Engineer: The target is the DUF1876 domain-containing protein from Coralloluteibacterium; the sequence may be one domain of it.
Target sequence: MTERFTRHETYEDYAITIRAHRAEADAAWELRVDIANPEGVRCMPAQRIANVEGASREDVAEVGLEQARILVYEFQKYGLEHQSRPPAED
Starting minibinder sequence: MSRDEWQEAAAFVGKVAGLQKKRSTDEKDKKTLQKIIDLAAIAYNAKSRKDKVAFLEETKRLLKSLKEKSRLWKILLGNVNDLLDAV

The two are predicted to dock like this:
Amino acid sequence: MTERFTRHETYEDYAITIRAHRAEADAAWELRVDIANPEGVRCMPAQRIANVEGASREDVAEVGLEQARILVYEFQKYGLEHQSRPPAED
Amino acid sequence: MSRDEWQEAAAFVGKVAGLQKKRSTDEKDKKTLQKIIDLAAIAYNAKSRKDKVAFLEETKRLLKSLKEKSRLWKILLGNVNDLLDAV
Repeated sequence: MTERFTRHETYEDYAITIRAHRAEADAAWELRVDIANPEGVRCMPAQRIANVEGASREDVAEVGLEQARILVYEFQKYGLEHQSRPPAED
Repeated sequence: MSRDEWQEAAAFVGKVAGLQKKRSTDEKDKKTLQKIIDLAAIAYNAKSRKDKVAFLEETKRLLKSLKEKSRLWKILLGNVNDLLDAV
């Protein structure tokens, strides 16, 4: 029986939604992490994390949150959330 | 996958490669990452599955050749692998 849970978190005013599922109680989790900027706009592709283990749902969600926080920090620092094309070097 | 989804993904690959390049301390790695950035800019407009797969496979090869395998590297490689499954 498929098990699912969702967590909503905010980091630096970005909205992070973690959707986790597993096929059965003994299976590892698969996460989908959706990240929206403070304007509520999706600013990067949904992140997928496979084979996540954890003693609790909180531990599992933290794996997705950590990846989201890294990306938010980096995108915010370098102003990447509004770029539609990859940077090019002259 | 849709054209919009592909373009978002190709842009993401280039952006994260750029972030990794900014943090790199190795000149050879910086050059390799710049090559990924340049390939992503071209792949942004790719239309065929063949061209998309070629970009993803070459990006994967270049990523594996890097000395510095940081958390950004892991995120980028994970995304490239997911895209290979999706195209």
Every structure and binding effect discussed here is a computer prediction, not a measurement.

Engineer: The first candidate makes three replacements in the binder: V16->M on helix 1, Q34->K on helix 2 and I75->Q on helix 4. How does it compare with the starting design?

Analyst: Predicted affinity decreases sharply, so the starting design remains the current lead. There, binder V16 lies against target F75, and binder I75 sits among target Q67, I70 and L71; Q34 has no lasting contact. The model can't place the candidate reliably, so its new contacts can't be read. One plausible factor is I75->Q, which puts a polar side chain against the hydrophobic I70 and L71, but the three replacements aren't separated.

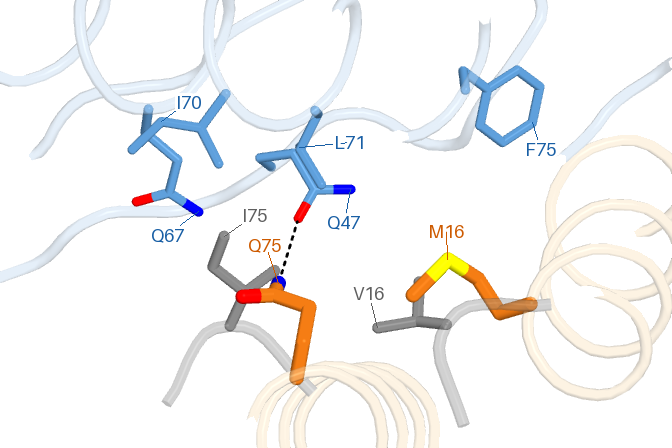
Close-up of I75->Q and V16->M, with the old side chains gray, the new ones orange, and target residues Q47, Q67, I70, L71 and F75 blue. The close-ups each come from a single predicted structure, whose polar contacts are dashed; the discussion ignores those that don't recur across predictions.

Engineer: Next come K15->R and R23->E on helix 1, together with R71->M on helix 4. Does swapping these charged residues matter?

Analyst: It does: predicted affinity decreases, and none of the three is kept. In the current lead, binder K15 touches target F75, L80 and Q83 and hydrogen-bonds to the backbone of L80 and Q83. R15 still touches F75 and Q83, and adds P87, but loses those hydrogen bonds. Binder R23 pairs with target E74; E23 instead faces that glutamate with the same charge, though it gains a salt bridge with target K77. M71 keeps R71's contact with target I70 but gives up its salt bridge with E66. Lost polar and charge pairing probably explains the drop, without showing which replacement costs most.

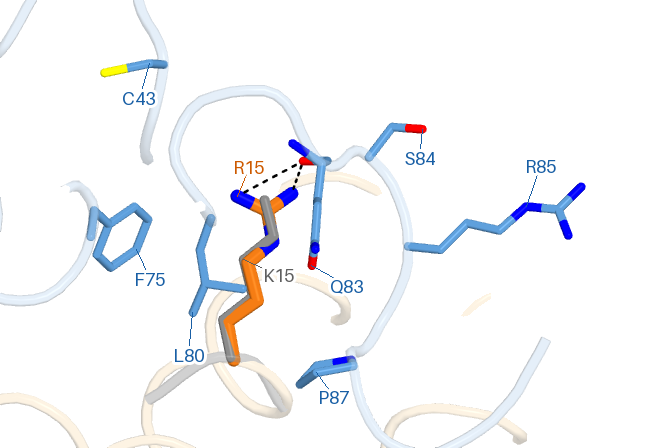
Close-up of K15->R, with target residues C43, F75, L80, Q83, S84, R85 and P87.

Engineer: A single replacement now, A11->R on helix 1 of the binder. Is there room for a long, charged side chain?

Analyst: Predicted affinity decreases, and A11 stays. The small alanine rests against target R85, whereas R11 finds no lasting partner on the target. Binder K22 does gain a salt bridge with target E81, but that doesn't rescue the candidate. Placing a second positive charge near R85 is a likely reason for the loss.

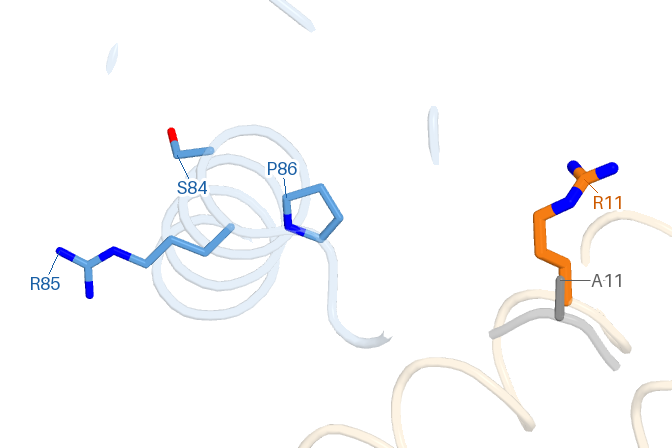
Close-up of A11->R, with target residues S84, R85 and P86.

Engineer: What about D82->W, near the end of helix 4 as numbered here?

Analyst: Predicted affinity increases by a large margin, and D82->W becomes part of the current lead. D82 only grazes target R48, while W82 lies firmly against it. Elsewhere, binder F12 gains contact with target Q47, R23 loses its packing against E74, and binder D38 comes near the like-charged E89. The simplest inference is that tryptophan's large aromatic surface covers R48 in a way aspartate can't.

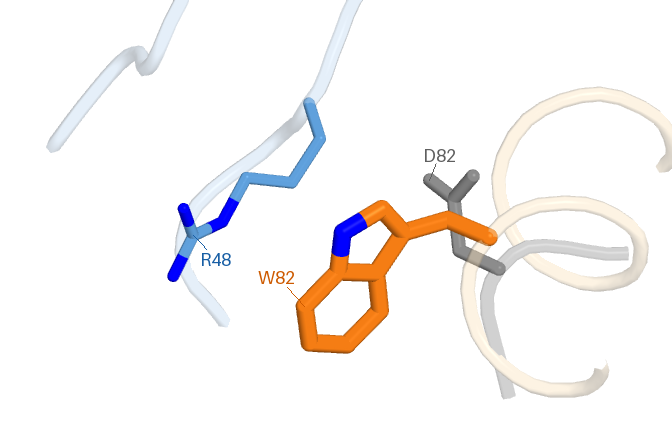
Close-up of D82->W, with target residue R48.

Engineer: The next candidate changes that same position again, W82->D, and adds D4->A and K15->F, both on helix 1. What happens when the aspartate returns in this company?

Analyst: Predicted affinity increases again, and all three replacements are carried forward into a new current lead. The binder also settles differently on the target. F15 exchanges K15's contacts with L80 and Q83 for M44 and P45, while keeping F75. D82 now touches target A50, its side chain hydrogen-bonds to the backbone of A50, and its own backbone hydrogen-bonds to R48.

Binder E8, which already pairs with target R42, adds a salt bridge with R32 and a hydrogen bond to the backbone of A46, despite sitting near the like-charged D34. A11 leaves R85, and F12 leaves M44 and F75. D4 touches nothing before or after. A hydrophobic F15 among M44, P45 and F75 probably favors the new placement, but the gain belongs to the combination; no single replacement can claim it.

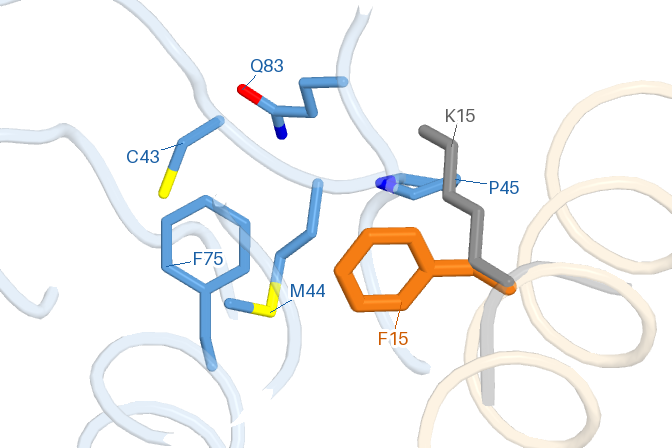
Close-up of K15->F, with the old binder laid onto the new pose and target residues C43, M44, P45, F75 and Q83.

Engineer: Then S48->A, in a binder loop. Does removing a hydroxyl there do anything?

Analyst: Predicted affinity holds steady, so S48 is retained. Neither serine nor alanine has a lasting contact with the target. That absence is the likely reason the replacement is neutral.

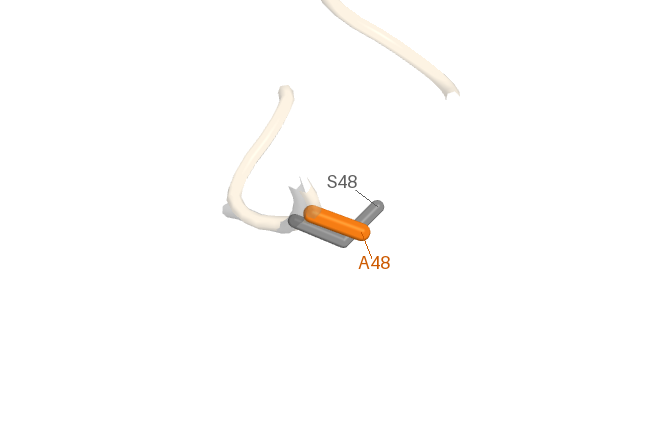
Close-up of S48->A, where no target residue is close enough to be drawn.

Engineer: Back to helix 4 for I75->F. This one stays hydrophobic but becomes larger and aromatic.

Analyst: Predicted affinity decreases, and I75 remains in the current lead. Isoleucine touches target Q67, I70 and L71; F75 in the binder keeps the first two and loses L71. Since the hydrophobic character is unchanged, the likely problem is size: the bulkier ring seems to suit this spot less well than isoleucine.

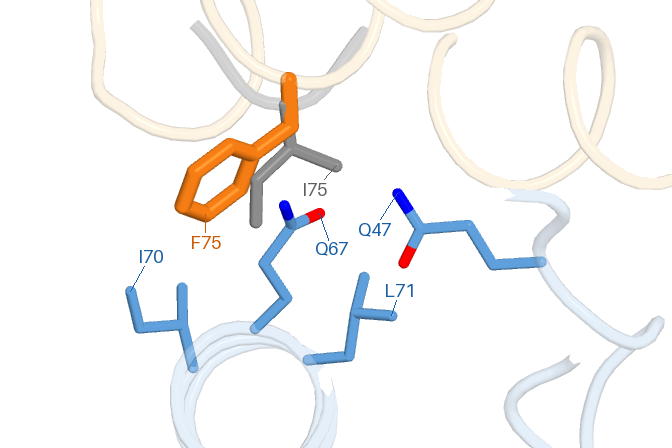
Close-up of I75->F, with target residues Q47, Q67, I70 and L71.

Engineer: And Q20->M on helix 1, trading a polar side chain for a hydrophobic one?

Analyst: There is no real change in predicted affinity, and Q20 stays. Neither side chain holds on to any target residue. Binder I75 loses its contact with target L71 in this model, yet the prediction doesn't suffer. Position 20 probably lies too far from the target for its polarity to matter much.

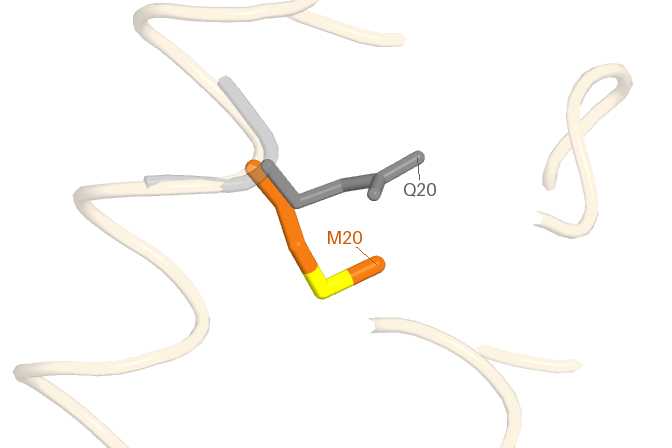
Close-up of Q20->M, where no target residue is close enough to be drawn.

Engineer: Three replacements together: E8->Q and F15->L on helix 1, and L72->A on helix 4. Each gives a smaller or less charged side chain.

Analyst: A steep decrease in predicted affinity follows, and the current lead is unchanged. In it, binder E8 forms salt bridges with target R32 and R42, F15 lies against M44, P45 and F75, and L72 rests on E74. The candidate has no dependable predicted placement, so what replaces those contacts is unknown. Losing E8's negative charge opposite two arginines is a reasonable suspect, but F15->L and L72->A could contribute too.

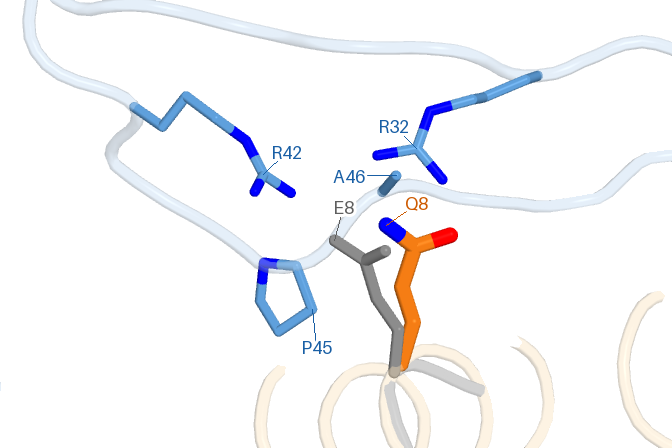
Close-up of E8->Q, with the variant laid onto the earlier design's pose and target residues R32, R42, P45 and A46.

Engineer: N79->T on helix 4 is a lone replacement of one polar residue by another. Is polarity enough?

Analyst: Apparently not: predicted affinity decreases sharply, and N79 is kept. The asparagine side chain hydrogen-bonds to the backbone of target R48. With threonine, the model no longer gives a trustworthy pose, so the fate of that bond can't be read directly. Threonine has a hydroxyl but no amide, which may make it a poor substitute here.

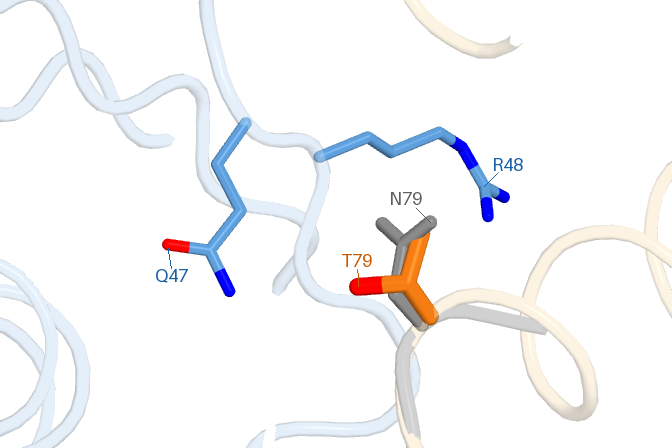
Close-up of N79->T, with the variant laid onto the earlier design's pose and target residues Q47 and R48.

Engineer: Consider R23->S on helix 1. It replaces a long, positive side chain with a short, neutral one.

Analyst: Predicted affinity stays about the same, so R23 stays by default. R23 pairs with target E74 and touches Y78; S23 keeps only the Y78 contact. As this replacement stands alone, it suggests that the salt bridge with E74 adds little to the prediction.

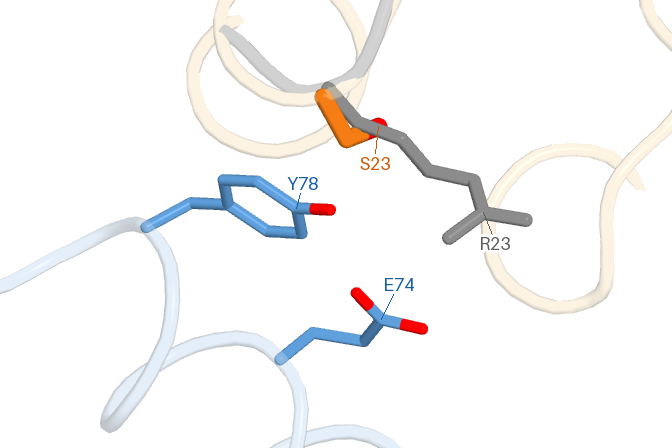
Close-up of R23->S, with target residues E74 and Y78.

Engineer: Another triple: E8->M and F12->Y on helix 1, plus A86->L on helix 4. Can hydrophobic contact stand in for the charge at position 8?

Analyst: Not in this combination; predicted affinity decreases greatly and nothing is carried forward. M8 reaches target R42, C43, M44 and P45 but cannot form E8's salt bridges with R32 and R42. Y12 touches M44, P45 and F75, where F12 touches P45, Q47 and L71. A86 has only a slight contact with R48, and L86 has none that lasts.

The binder shifts as well: A11 loses P45, and F15 loses M44 and P45 while gaining Y78. The missing negative charge at position 8 may well matter, though the candidate can't separate it from the other replacements.

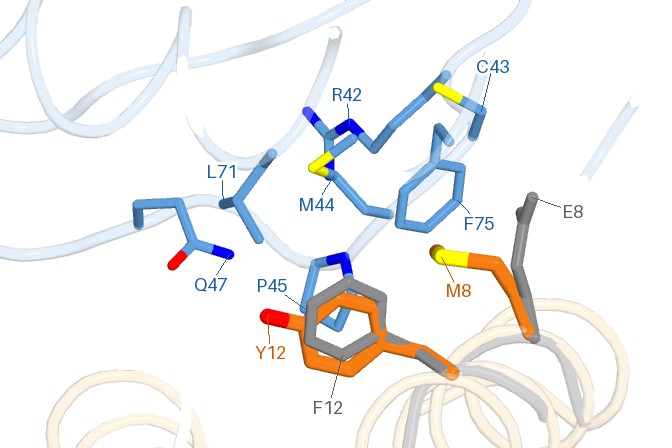
Close-up of E8->M and F12->Y, with the old binder laid onto the new pose and target residues R42, C43, M44, P45, Q47, L71 and F75.

Engineer: F12->L and K22->Q on helix 1 now join L72->N on helix 4. What does this set do?

Analyst: Predicted affinity decreases, leaving the current lead in place. L12 keeps F12's contacts with target P45 and Q47 but loses L71, although binder V16 picks up L71. Q22 still touches Y78, as K22 does. N72 remains against E74 and adds a hydrogen bond to it. Leucine's lack of an aromatic ring at position 12 may contribute, but the contacts alone don't settle which replacement is responsible.

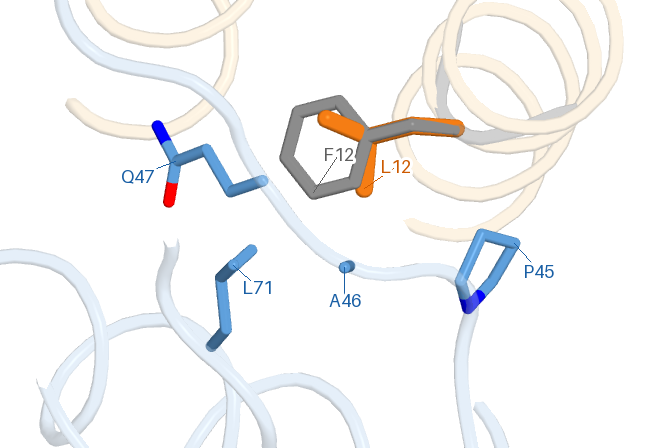
Close-up of F12->L, with target residues P45, A46, Q47 and L71.

Engineer: What if L19->I and R23->G on helix 1 are combined with D85->Q on helix 4?

Analyst: Predicted affinity is essentially level, and the current lead keeps its original residues. I19 retains L19's contacts with target F75 and Y78 and adds E74. G23 loses R23's salt bridge with E74 and has only a faint touch on Y78. Q85 gains a hydrogen bond to target N51, which D85 merely brushes. Leucine and isoleucine are similar in size and both hydrophobic, which fits the small effect, but offsetting gains and losses can't be excluded.

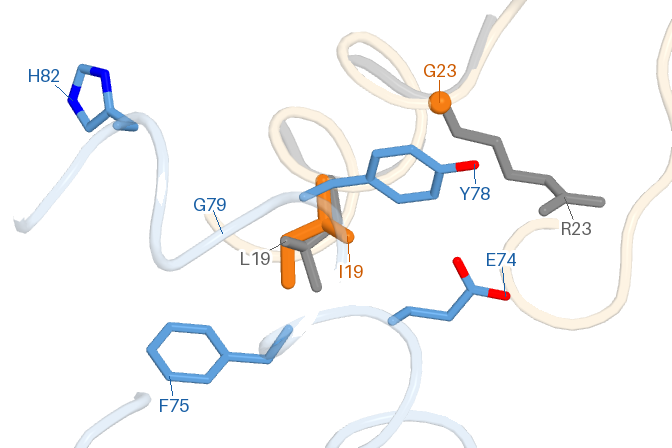
Close-up of L19->I and R23->G, with target residues E74, F75, Y78, G79 and H82.

Engineer: This candidate puts prolines into two helices, F15->P in helix 1 and A86->P in helix 4, alongside L72->Q in helix 4.

Analyst: Predicted affinity decreases sharply, and all three are left out. F15 lies against target M44, P45 and F75 in the current lead, L72 against E74, and A86 only marginally against R48. No reliable arrangement is predicted for the candidate, so its contacts remain unknown. Proline commonly disrupts helices, making the two prolines likely contributors, but L72->Q is not cleared.

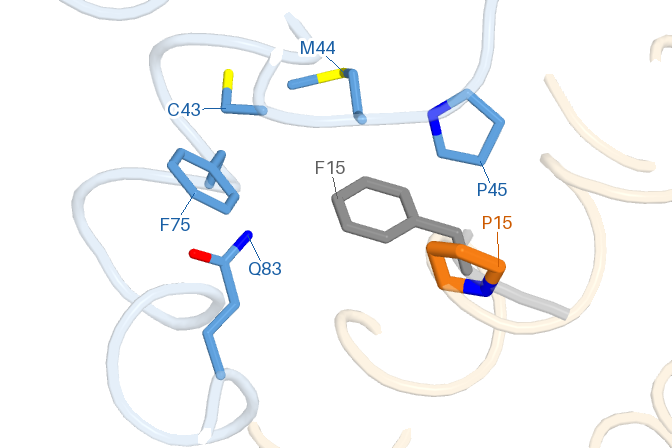
Close-up of F15->P, with the variant laid onto the earlier design's pose and target residues C43, M44, P45, F75 and Q83.

Engineer: K22->R on helix 1 keeps the positive charge. Does the larger side chain offer more?

Analyst: More contacts, yes, but predicted affinity doesn't noticeably change, so K22 stays. K22 touches target Y78; R22 does too, reaches H82, and hydrogen-bonds to the backbone of Y78. The contacts don't explain why these additions bring no gain.

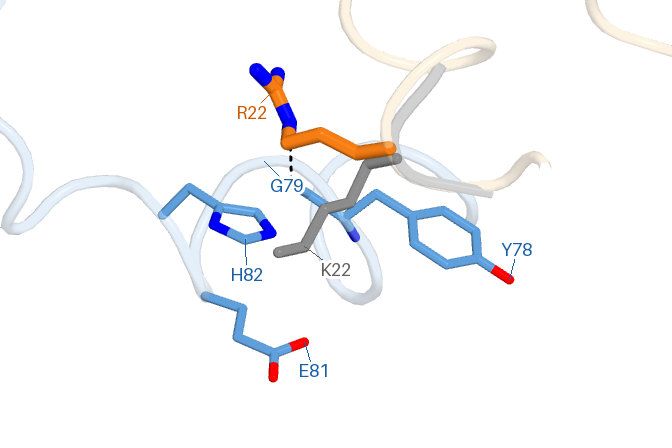
Close-up of K22->R, with target residues Y78, G79, E81 and H82.

Engineer: Now L72->V alone on helix 4, a modest trim of a hydrophobic side chain.

Analyst: The prediction barely moves: affinity is about the same, and L72 is retained. Both leucine and valine rest against target E74. Their shared hydrophobic character probably makes them interchangeable here.

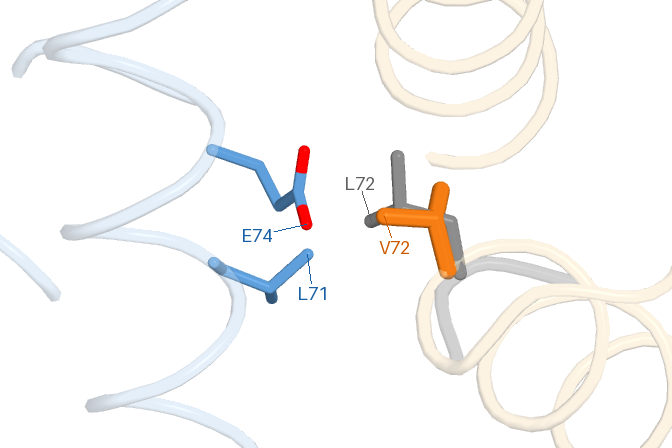
Close-up of L72->V, with target residues L71 and E74.

Engineer: Position 23 on helix 1 comes up again with R23->K. Is one positive residue as good as the other?

Analyst: About as good, with predicted affinity unchanged; R23 remains. K23 preserves the salt bridge with target E74 and the contact with Y78, and also lies against E74. Keeping the same charge fits the neutral result, as does the evidence from R23->S that this salt bridge has little weight.

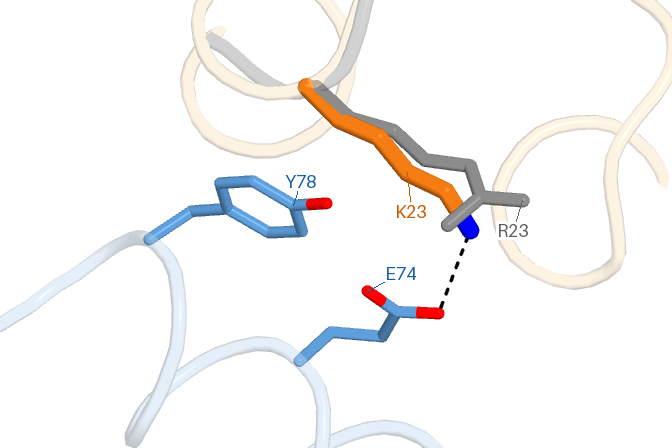
Close-up of R23->K, with target residues E74 and Y78.

Engineer: A11->L, F15->I and R23->Q are all on helix 1. How does this set compare with the current lead?

Analyst: Predicted affinity decreases sharply, and none of the set is adopted. L11 leaves target P45 and only skims R85. I15 keeps F75 and gains L80, but loses M44 and P45. Q23 replaces the salt bridge with E74 by a hydrogen bond.

The whole pose shifts: E8 loses its salt bridge with R32 and its hydrogen bond to the backbone of A46, while F12 gains M44 and F75, and R71 regains E66. A larger side chain at position 11 and a nonaromatic one at 15 may together disfavor the better placement, but their effects aren't isolated.

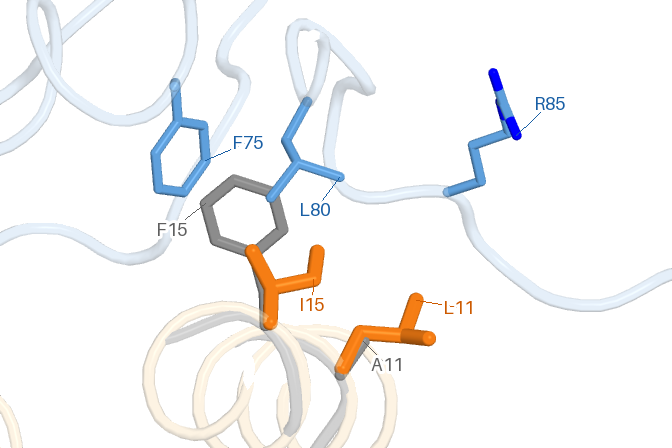
Close-up of F15->I and A11->L, with the old binder laid onto the new pose and target residues F75, L80 and R85.

Engineer: Which design stands as the overall best, and what does it carry?

Analyst: It is the candidate that brought in D4->A and K15->F and returned position 82 to aspartate. Its predicted affinity is far higher than the starting design's, and its modelled interface is confident. Relative to the start, only positions 4 and 15 differ.
Final minibinder sequence: MSRAEWQEAAAFVGFVAGLQKKRSTDEKDKKTLQKIIDLAAIAYNAKSRKDKVAFLEETKRLLKSLKEKSRLWKILLGNVNDLLDAV

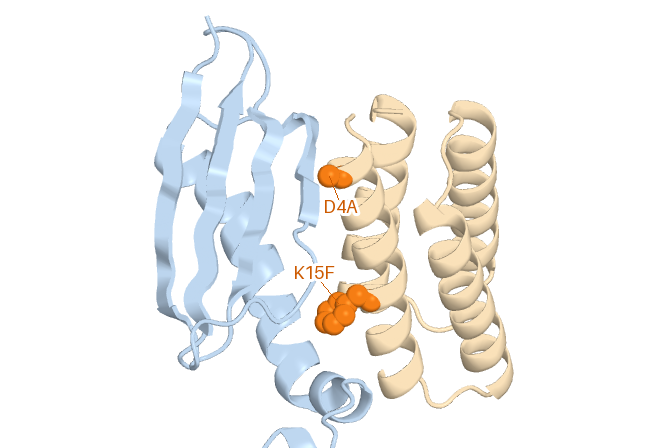
The whole final complex, with the target pale blue, the binder pale orange, and the side chains that differ from the start shown as orange spheres.

Engineer: So what does this target want from a binder?

Analyst: The predictions favor a helix 1 with a negative residue facing target R32 and R42, and aromatic residues near P45. E8 fills the first role; both neutral replacements appear in sharply weaker candidates, though never alone. F15 suits M44, P45 and F75, while F12 suits P45, Q47 and L71. Their alternatives also fare worse only in combinations, so the aromatic preference is likely rather than proven. At position 11, small alanine is favored: arginine alone lowers predicted affinity in the starting pose, and leucine appears in a much weaker set.

On helix 4, the predictions favor I75 against Q67, I70 and L71, and N79 for its hydrogen bond to R48's backbone. The single replacements I75->F and N79->T support avoiding extra bulk at the first and threonine at the second. Position 82 depends on context: tryptophan greatly helps the starting design, yet aspartate belongs to the better final combination, where it binds the strand around R48 and A50.

Other positions are more forgiving. L72 accepts valine, K22 accepts arginine, and R23 accepts lysine or serine, so the charge pairing with E74 looks optional. Positions 20 and 48 tolerate the replacements tried without touching the target. Prolines within the helices are best avoided, with the caution that they were judged only as part of a set.